Design review of an antibody Fv against a HicB-like antitoxin domain protein from Acidobacteriota

Target sequence: MPKAKKTYSYQINVVPEKEGGYTVLVPSLPGCISYGASVEEAAANAREAIELHLENLAAHKEPIPDGNDSVCIFTTLVQVTPSHV

Starting Fv: VH: DVQLQESGPSLVKPSQTLSLTCSVTGDLIRNGNWSWIRKFPGNRLEYMGYVLHNGHLFYNPSLKSRISITRDTSKNQYYLDLNSVTTEDTATYYCANNSNFYWGQGTLVTVSA VL: DIVLTQSPATLSVTPGNSVSLSCRASQSVGNYLHWYQQKSHESPRLLIKAASIRGSGIPSRFSGSGSGTDFTLSINSVETEDFGMYFCQQEYRRQMTFGGGTKLEIK

Computed backbone of the complex, before any changes:
């Protein structure tokens, strides 16, 4: 019976910084942080950072959190300028 | 097994630049996030800044005009430069790995005339 | 800036007794709160990550609890090697900050 491919899903929180750009937090991976100038760049950098973090945990024989069995959640802020407030 | 070791001068005169090196073994610095942290007399800790795996930098705003963090991935080293030091910069300086929470031994730097 | 306030500043305890150390954040940090121990002449050592996860090799007498703004490090049956400084640190914002520390000393 072939094993299903093991895919890890990790929630990220993309937080705008007042100085510009976006910090990415990974709630289930303490110490895994990333940054990008745009939301798209921040998310791409976060994927790379998560992959490296998991490789680092494995190399040091530390437990790899199974992430969250729930869906991946992309969390961000959207700034709006309403036409009449 | 990751080991971090700080090196540099233990005494720096006011107005000079404090320059420290962190040598990393057991991991590649391009694969992680690496910090400088200092501990003042009186046990107050301060995150000075860090460099991310992709080379992106963060500097503590209180130090932003004076701090520079760089790395040399071929030597597996990263560096701290702190310009225009005063006696208030006297502290034990640590390099650290953000991903595994490993710290170097620390090096005491005294700023004194 | 997220300010972390640790209390008490100094805690005197007889070995064998249990203690709790407090860290309060000026705004919510979720569970992005870590605890370190630093003994004299040593580097800080991670005790607890993400509010409640013991670091590798940390004795089970250490435990962490809390979320948001109020966090507790508990040490059951304090041993003589436990005396030293304890710091909390938040990783919620890119500007990471430390608490002022709690000194655990023999009574």
């Amino acid at each position: 019976m072939p094993k299903a491919k093991k895919t890890y899903s990790y929630q990220i929180n993309v937080v705008p910084e007042k100085e510009g750009g976006y910090t990415v937090l990974v709630p289930s991976l303490p110490g895994c942080i990333s940054y990008g100038a745009s939301v798209e760049e921040a998310a791409a950098n976060a994927r790379e950072a998560i992959e490296l973090h998991l490789e680092n945990l494995a190399a040091h024989k530390e437990p790899i959190p199974d992430g969250n069995d729930s869906v991946c959640i992309f969390t961000t802020l959207v700034q709006v300028t309403p036409s009449h407030v | 097994d990751v080991q971090l070791q700080e090196s540099g001068p233990s005494l720096v005169k006011p107005s000079q630049t404090l320059s420290l090196t962190c040598s990393v073994t057991g991991d590649l610095i391009r694969n992680g996030n690496w910090s400088w942290i200092r501990k003042f007399p009186g046990n107050r800790l301060e995150y000075m800044g860090y460099v991310l795996h992709n080379g992106h930098l963060f500097y503590n705003p209180s130090l932003k005009s004076r701090i520079s963090i760089t790395r040399d991935t071929s030597k597996n080293q990263y560096y701290l430069d702190l310009n225009s030091v005063t006696t208030e910069d006297t502290a034990t300086y640590y390099c650290a790995n953000n991903s595994n929470f490993y710290w170097g031994q620390g090096t005491l730097v005294t700023v004194s005339a | 800036d997220i300010v972390l306030t640790q209390s008490p500043a100094t805690l005197s305890v007889t070995p064998g007794n249990s203690v709790s150390l407090s860290c309060r954040a000026s705004q919510s940090v979720g569970n992005y709160l870590h605890w370190y121990q630093q003994k004299s002449h040593e580097s800080p050592r991670l005790l607890i990550k993400a509010a409640s996860i013991r670091g590798s090799g940390i004795p089970s007498r250490f435990s962490g609890s809390g979320s948001g703004t109020d966090f507790t490090l508990s040490i059951n049956s304090v041993e003589t090697e436990d005396f030293g400084m304890y710091f909390c640190q938040q990783e919620y914002r890119r500007q990471m900050t430390f608490g002022g520390g709690t000194k655990l000393e023999i009574k």

The site combined a helical face (E48, A49, L52, H53, N56, H60), strand residues (E17, T23, L25, S34, Y35) and the loop from V26 to I33. At the start, the heavy chain met the helix and I33 to Y35, while the light chain covered the loop and reached across to E17. Binder residues carry H: or L: for the heavy or light chain, target residues have no prefix, and numbering is sequential along each chain. All structures and binding effects were computed from models, not measured.

Candidate 1 made the change L:Y32F in CDR-L1. One would expect this variant to bind more tightly than the starting design. The tyrosine had rested against L25 and P27, and the phenylalanine reached V26 as well, suggesting that this nonpolar patch suited a ring without a hydroxyl. It became the working design.

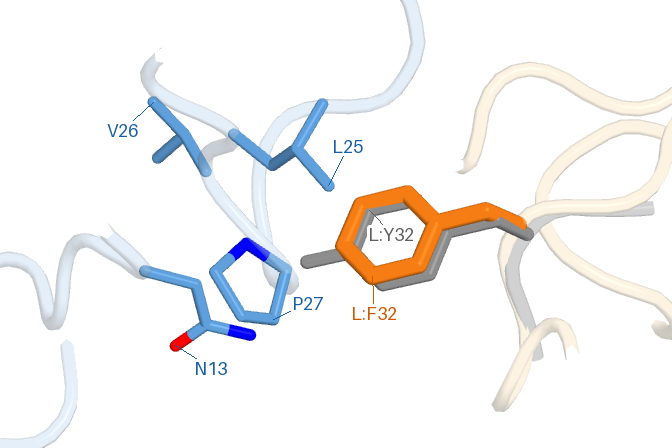
L:Y32F beside L25, V26 and P27, with the old side chain gray, the new one orange and target residues blue. Dashes in these pictures mark polar contacts in a single prediction; the text follows the consensus of the predictions, so the two can differ.

Candidate 2 put H:H56Y in CDR-H2, and with it in place the modelled binder appeared to match the working design. Both rings lay against Y35. The tyrosine added a hydrogen bond to E41, perhaps worth little more than the bonds to water it replaced. The change was not kept.

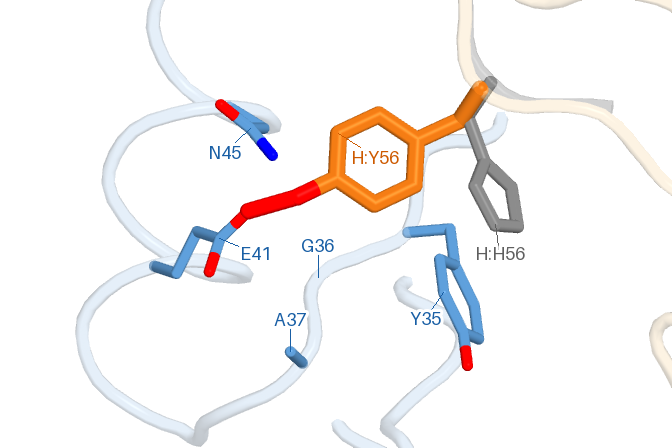
H:H56Y with Y35, E41 and N45.

With H:G32L in CDR-H1, candidate 3 appeared in the model to bind more tightly. The glycine had made no stable contact, whereas the leucine leaned on N56. Hydrogen bonds also formed from H:D27 to H60 and from H:H53 to S34 and E48, so the added bulk may have seated the heavy chain better against the helix. The change was carried forward.

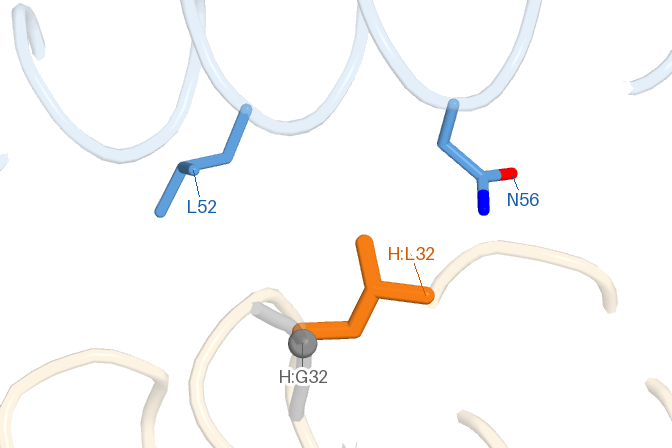
H:G32L with L52 and N56.

Candidate 4, H:F101L in CDR-H3, was predicted to preserve affinity. The phenylalanine had covered P30 and G31, while the leucine only grazed L57. Hydrogen bonds were lost, including that from H:N100 to N56, but new contacts with H60, G31 and I33 may have compensated. The working design kept its phenylalanine.

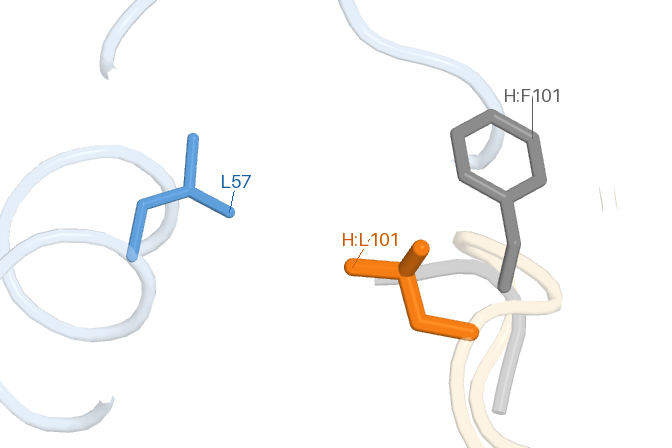
H:F101L near L57, with the old binder laid onto the new pose.

Candidate 5 combined H:L52V in CDR-H2, the reversion L:F32Y and L:R93A in CDR-L3. Computationally, it bound less favorably than the working design. The valine touched I33 in place of S34 and Y35, the tyrosine lost L25, and the alanine gave up the arginine's contact with V15 and hydrogen bond to the P16 backbone. The reversion probably contributed, given candidate 1, but the costs could not be separated. None was kept.

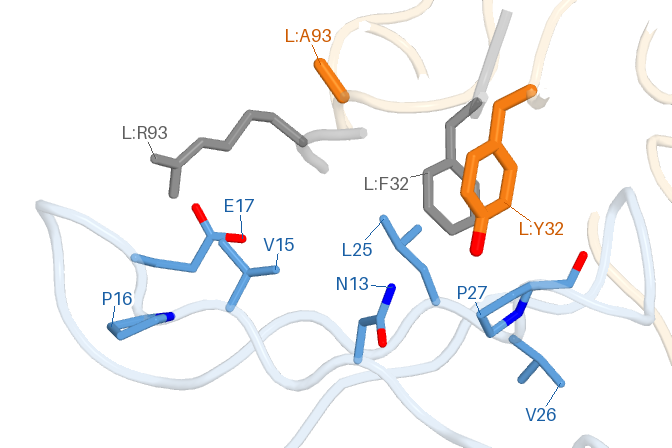
L:F32Y and L:R93A with V15, P16, E17 and L25 to P27.

For candidate 6, H:Y50N in CDR-H2, predicted binding stayed put. Neither side chain held a lasting contact with the target, which may explain why losing the ring mattered so little. The tyrosine remained.

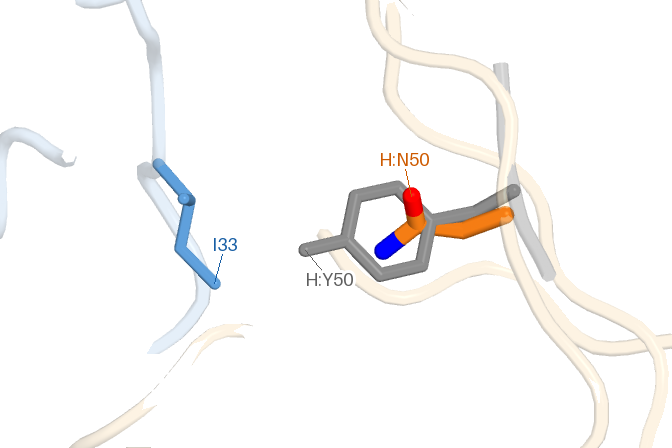
H:Y50N near I33.

Candidate 7 carried H:N98T in CDR-H3, and one would expect it to bind about as tightly as the working design. The asparagine had brushed G31, and the threonine brushed G31 and I33. Neither small polar residue seemed to contribute much directly, and the change was dropped.

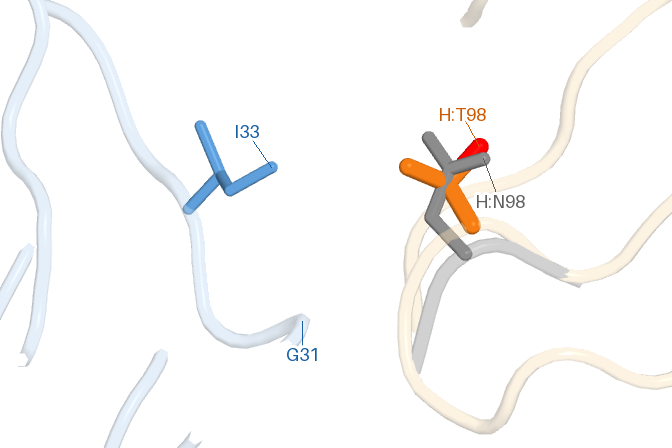
H:N98T with G31 and I33.

Candidate 8 paired H:N54T in CDR-H2 with H:S99N in CDR-H3. With both in place, it was predicted to outbind the working design. H:T54 settled against N45, which the asparagine had only skimmed, and H:N99 turned the serine's glancing contacts into a hydrogen bond to target H53, plausibly through its longer reach. These gains apparently outweighed the loss of hydrogen bonds from H:H53 to S34 and N45. Neither change was tested alone, and both were adopted.

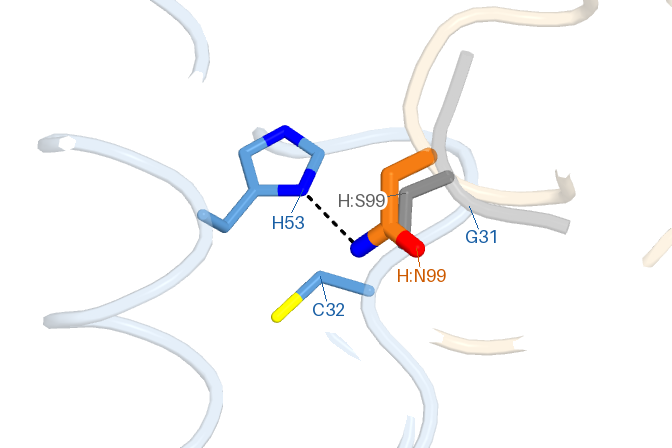
H:S99N with target G31, C32 and H53.

With H:H56Y and the CDR-L3 change L:Y92F, candidate 9 appeared in the model to bind just as tightly as the working design. H:Y56 kept the contact with Y35, and L:F92 sat more firmly on L25 than the tyrosine had. New hydrogen bonds from neighboring arginines to P16 and E17 brought no evident benefit. The pair was set aside.

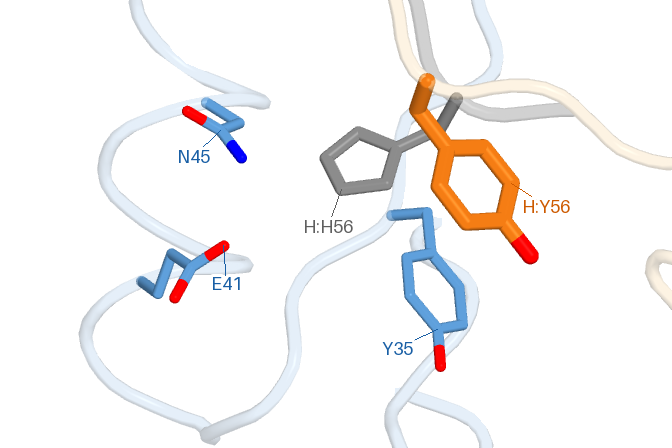
H:H56Y near Y35, E41 and N45.

Candidate 10, H:H56Y alone on the current working design, was predicted to leave affinity about the same. One aromatic ring again replaced another against Y35, this time without the bond to E41. The histidine stayed.

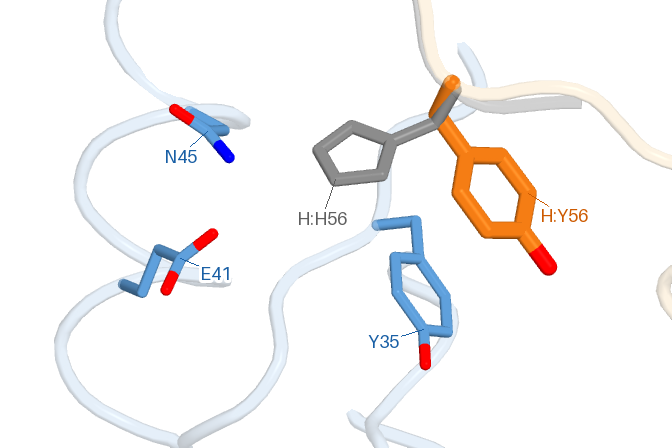
H:H56Y alongside Y35, E41 and N45.

Candidate 11 carried L:Y92F alone and, computationally, bound comparably to the working design. Either ring made only marginal contact with L25, so the hydroxyl seemed to matter little here. The working design was unchanged.

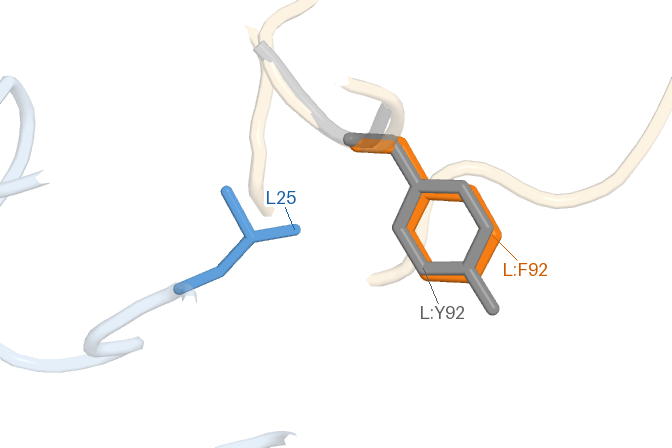
L:Y92F beside L25.

For candidate 12, H:L52F in CDR-H2 with H:N100Y in CDR-H3, predicted binding went down sharply. The phenylalanine met I33, S34 and Y35, as the leucine had. The tyrosine kept a hydrogen bond to N56, added one to the target H53 backbone and pressed against H53, N56 and L57. However, H:D27 lost H60, H:L32 lost N56 and L:F32 lost V26. The larger rings may have displaced their neighbors, though neither could be blamed alone. Both were discarded.

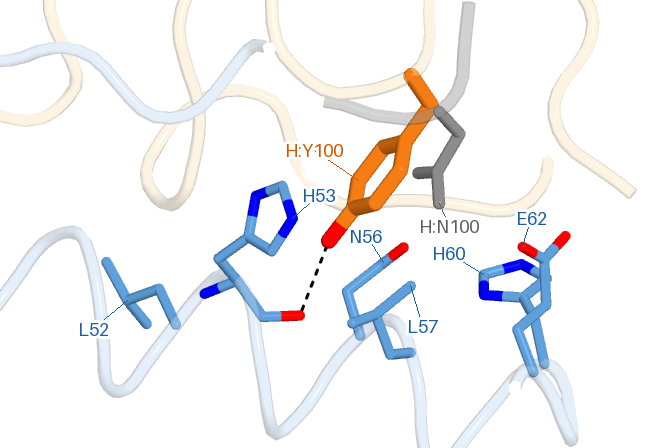
H:N100Y with target H53, N56, L57 and H60.

Candidate 13 combined L:H34I in CDR-L1 with L:A50F in CDR-L2. One would expect it to bind far more weakly than the working design. The isoleucine lost the histidine's contact with P30. The phenylalanine lay on P27 and P30, where the alanine had scarcely reached P30, and L:F32 lost V26. Crowding of the target loop, loss of the histidine or both could have been responsible. Neither change was retained.

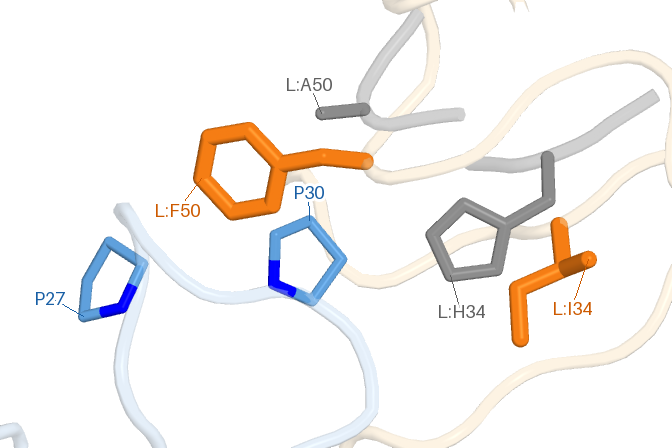
L:A50F and L:H34I with P27 and P30.

Candidate 14 brought together H:H56Y, L:Y92F and the CDR-L3 change L:Q95P. With these in place, the modelled binder appeared to outbind the working design. The two rings kept their predecessors' contacts, firm at Y35 and faint at L25, and neither glutamine nor proline engaged the target. Hydrogen bonds appeared from L:R94 to T23 and from H:N100 to E62. Since candidate 9 differed only in lacking the proline, L:Q95P likely made the difference in this background, perhaps by restraining the loop beside L:R94. All three were carried forward.

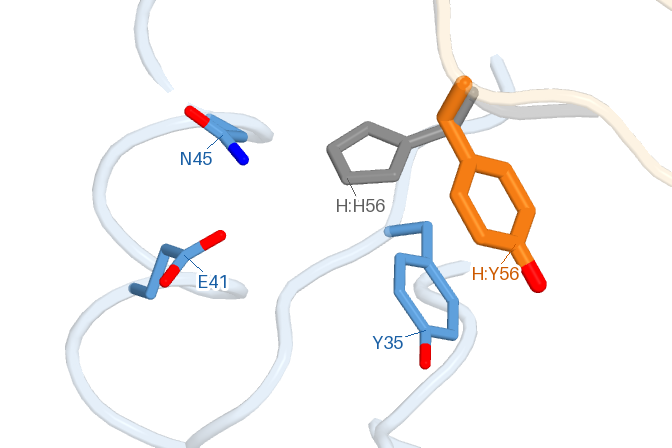
H:H56Y shown with Y35, E41 and N45.

With the reversion H:Y56H, plus H:N99Q and L:F32Q, candidate 15 was predicted to bind far less tightly. The histidine still met Y35. H:Q99 lay against G31 and target H53 without the asparagine's hydrogen bond, and L:Q32 retained P27 but lost L25 and V26. Hydrogen bonds to H60 and E48 also disappeared. The earlier neutral swaps at H:56 pointed toward the glutamines, one possibly too long for its bond and the other too polar for its patch. None was kept.

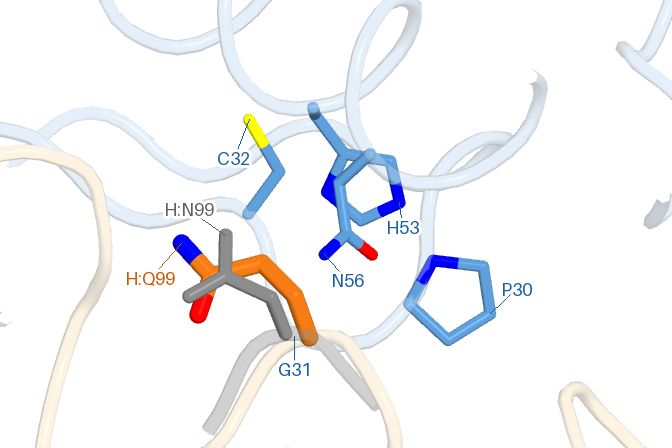
H:N99Q with target P30, G31, H53 and N56.

The best design was candidate 14, predicted to bind far better than the start. It carried H:G32L, H:N54T, H:H56Y, H:S99N, L:Y32F, L:Y92F and L:Q95P, and its interface was modelled with confidence.

Final Fv: VH: DVQLQESGPSLVKPSQTLSLTCSVTGDLIRNLNWSWIRKFPGNRLEYMGYVLHTGYLFYNPSLKSRISITRDTSKNQYYLDLNSVTTEDTATYYCANNNNFYWGQGTLVTVSA VL: DIVLTQSPATLSVTPGNSVSLSCRASQSVGNFLHWYQQKSHESPRLLIKAASIRGSGIPSRFSGSGSGTDFTLSINSVETEDFGMYFCQQEFRRPMTFGGGTKLEIK

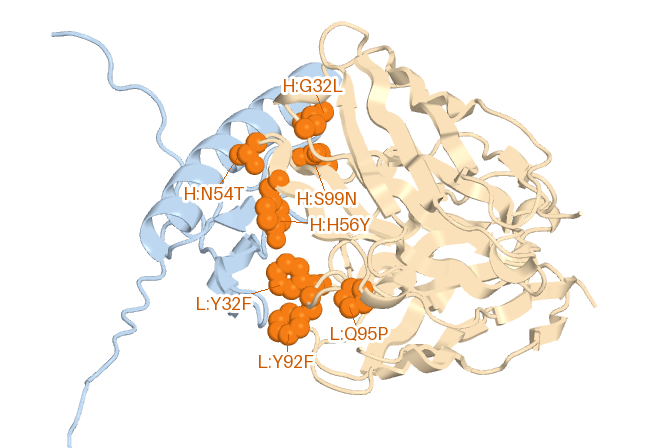
The final complex, with the target pale blue, the binder pale orange and side chains that differ from the start as orange spheres.

Along the helix, the predictions favored leucine at H:32 against N56, H:H53 across E48, A49 and L52, and short hydrogen-bonding side chains: H:D27 to N56 and H60, H:N100 to N56 and nearby E62, and H:N99, introduced alongside H:T54, to target H53. Over L25 to P27 they favored the nonpolar ring of L:F32. H:F101, L:K49 and L:A50 surrounded P30, while H:N33 and L:E91 bonded to the loop backbone and H:L52 covered I33 and S34. At the strands, they favored L:R94 reaching E17 and T23 with a proline next to it, and accepted either histidine or tyrosine against Y35.

The predictions disfavored combinations that put large rings at H:52 and H:100, enlarged L:A50 while replacing L:H34, or made L:32 more polar while either lengthening H:N99 or trimming H:L52 and L:R93. Extra contacts alone often brought no predicted gain, and the large losses all came with disruption of contacts beyond the changed residues.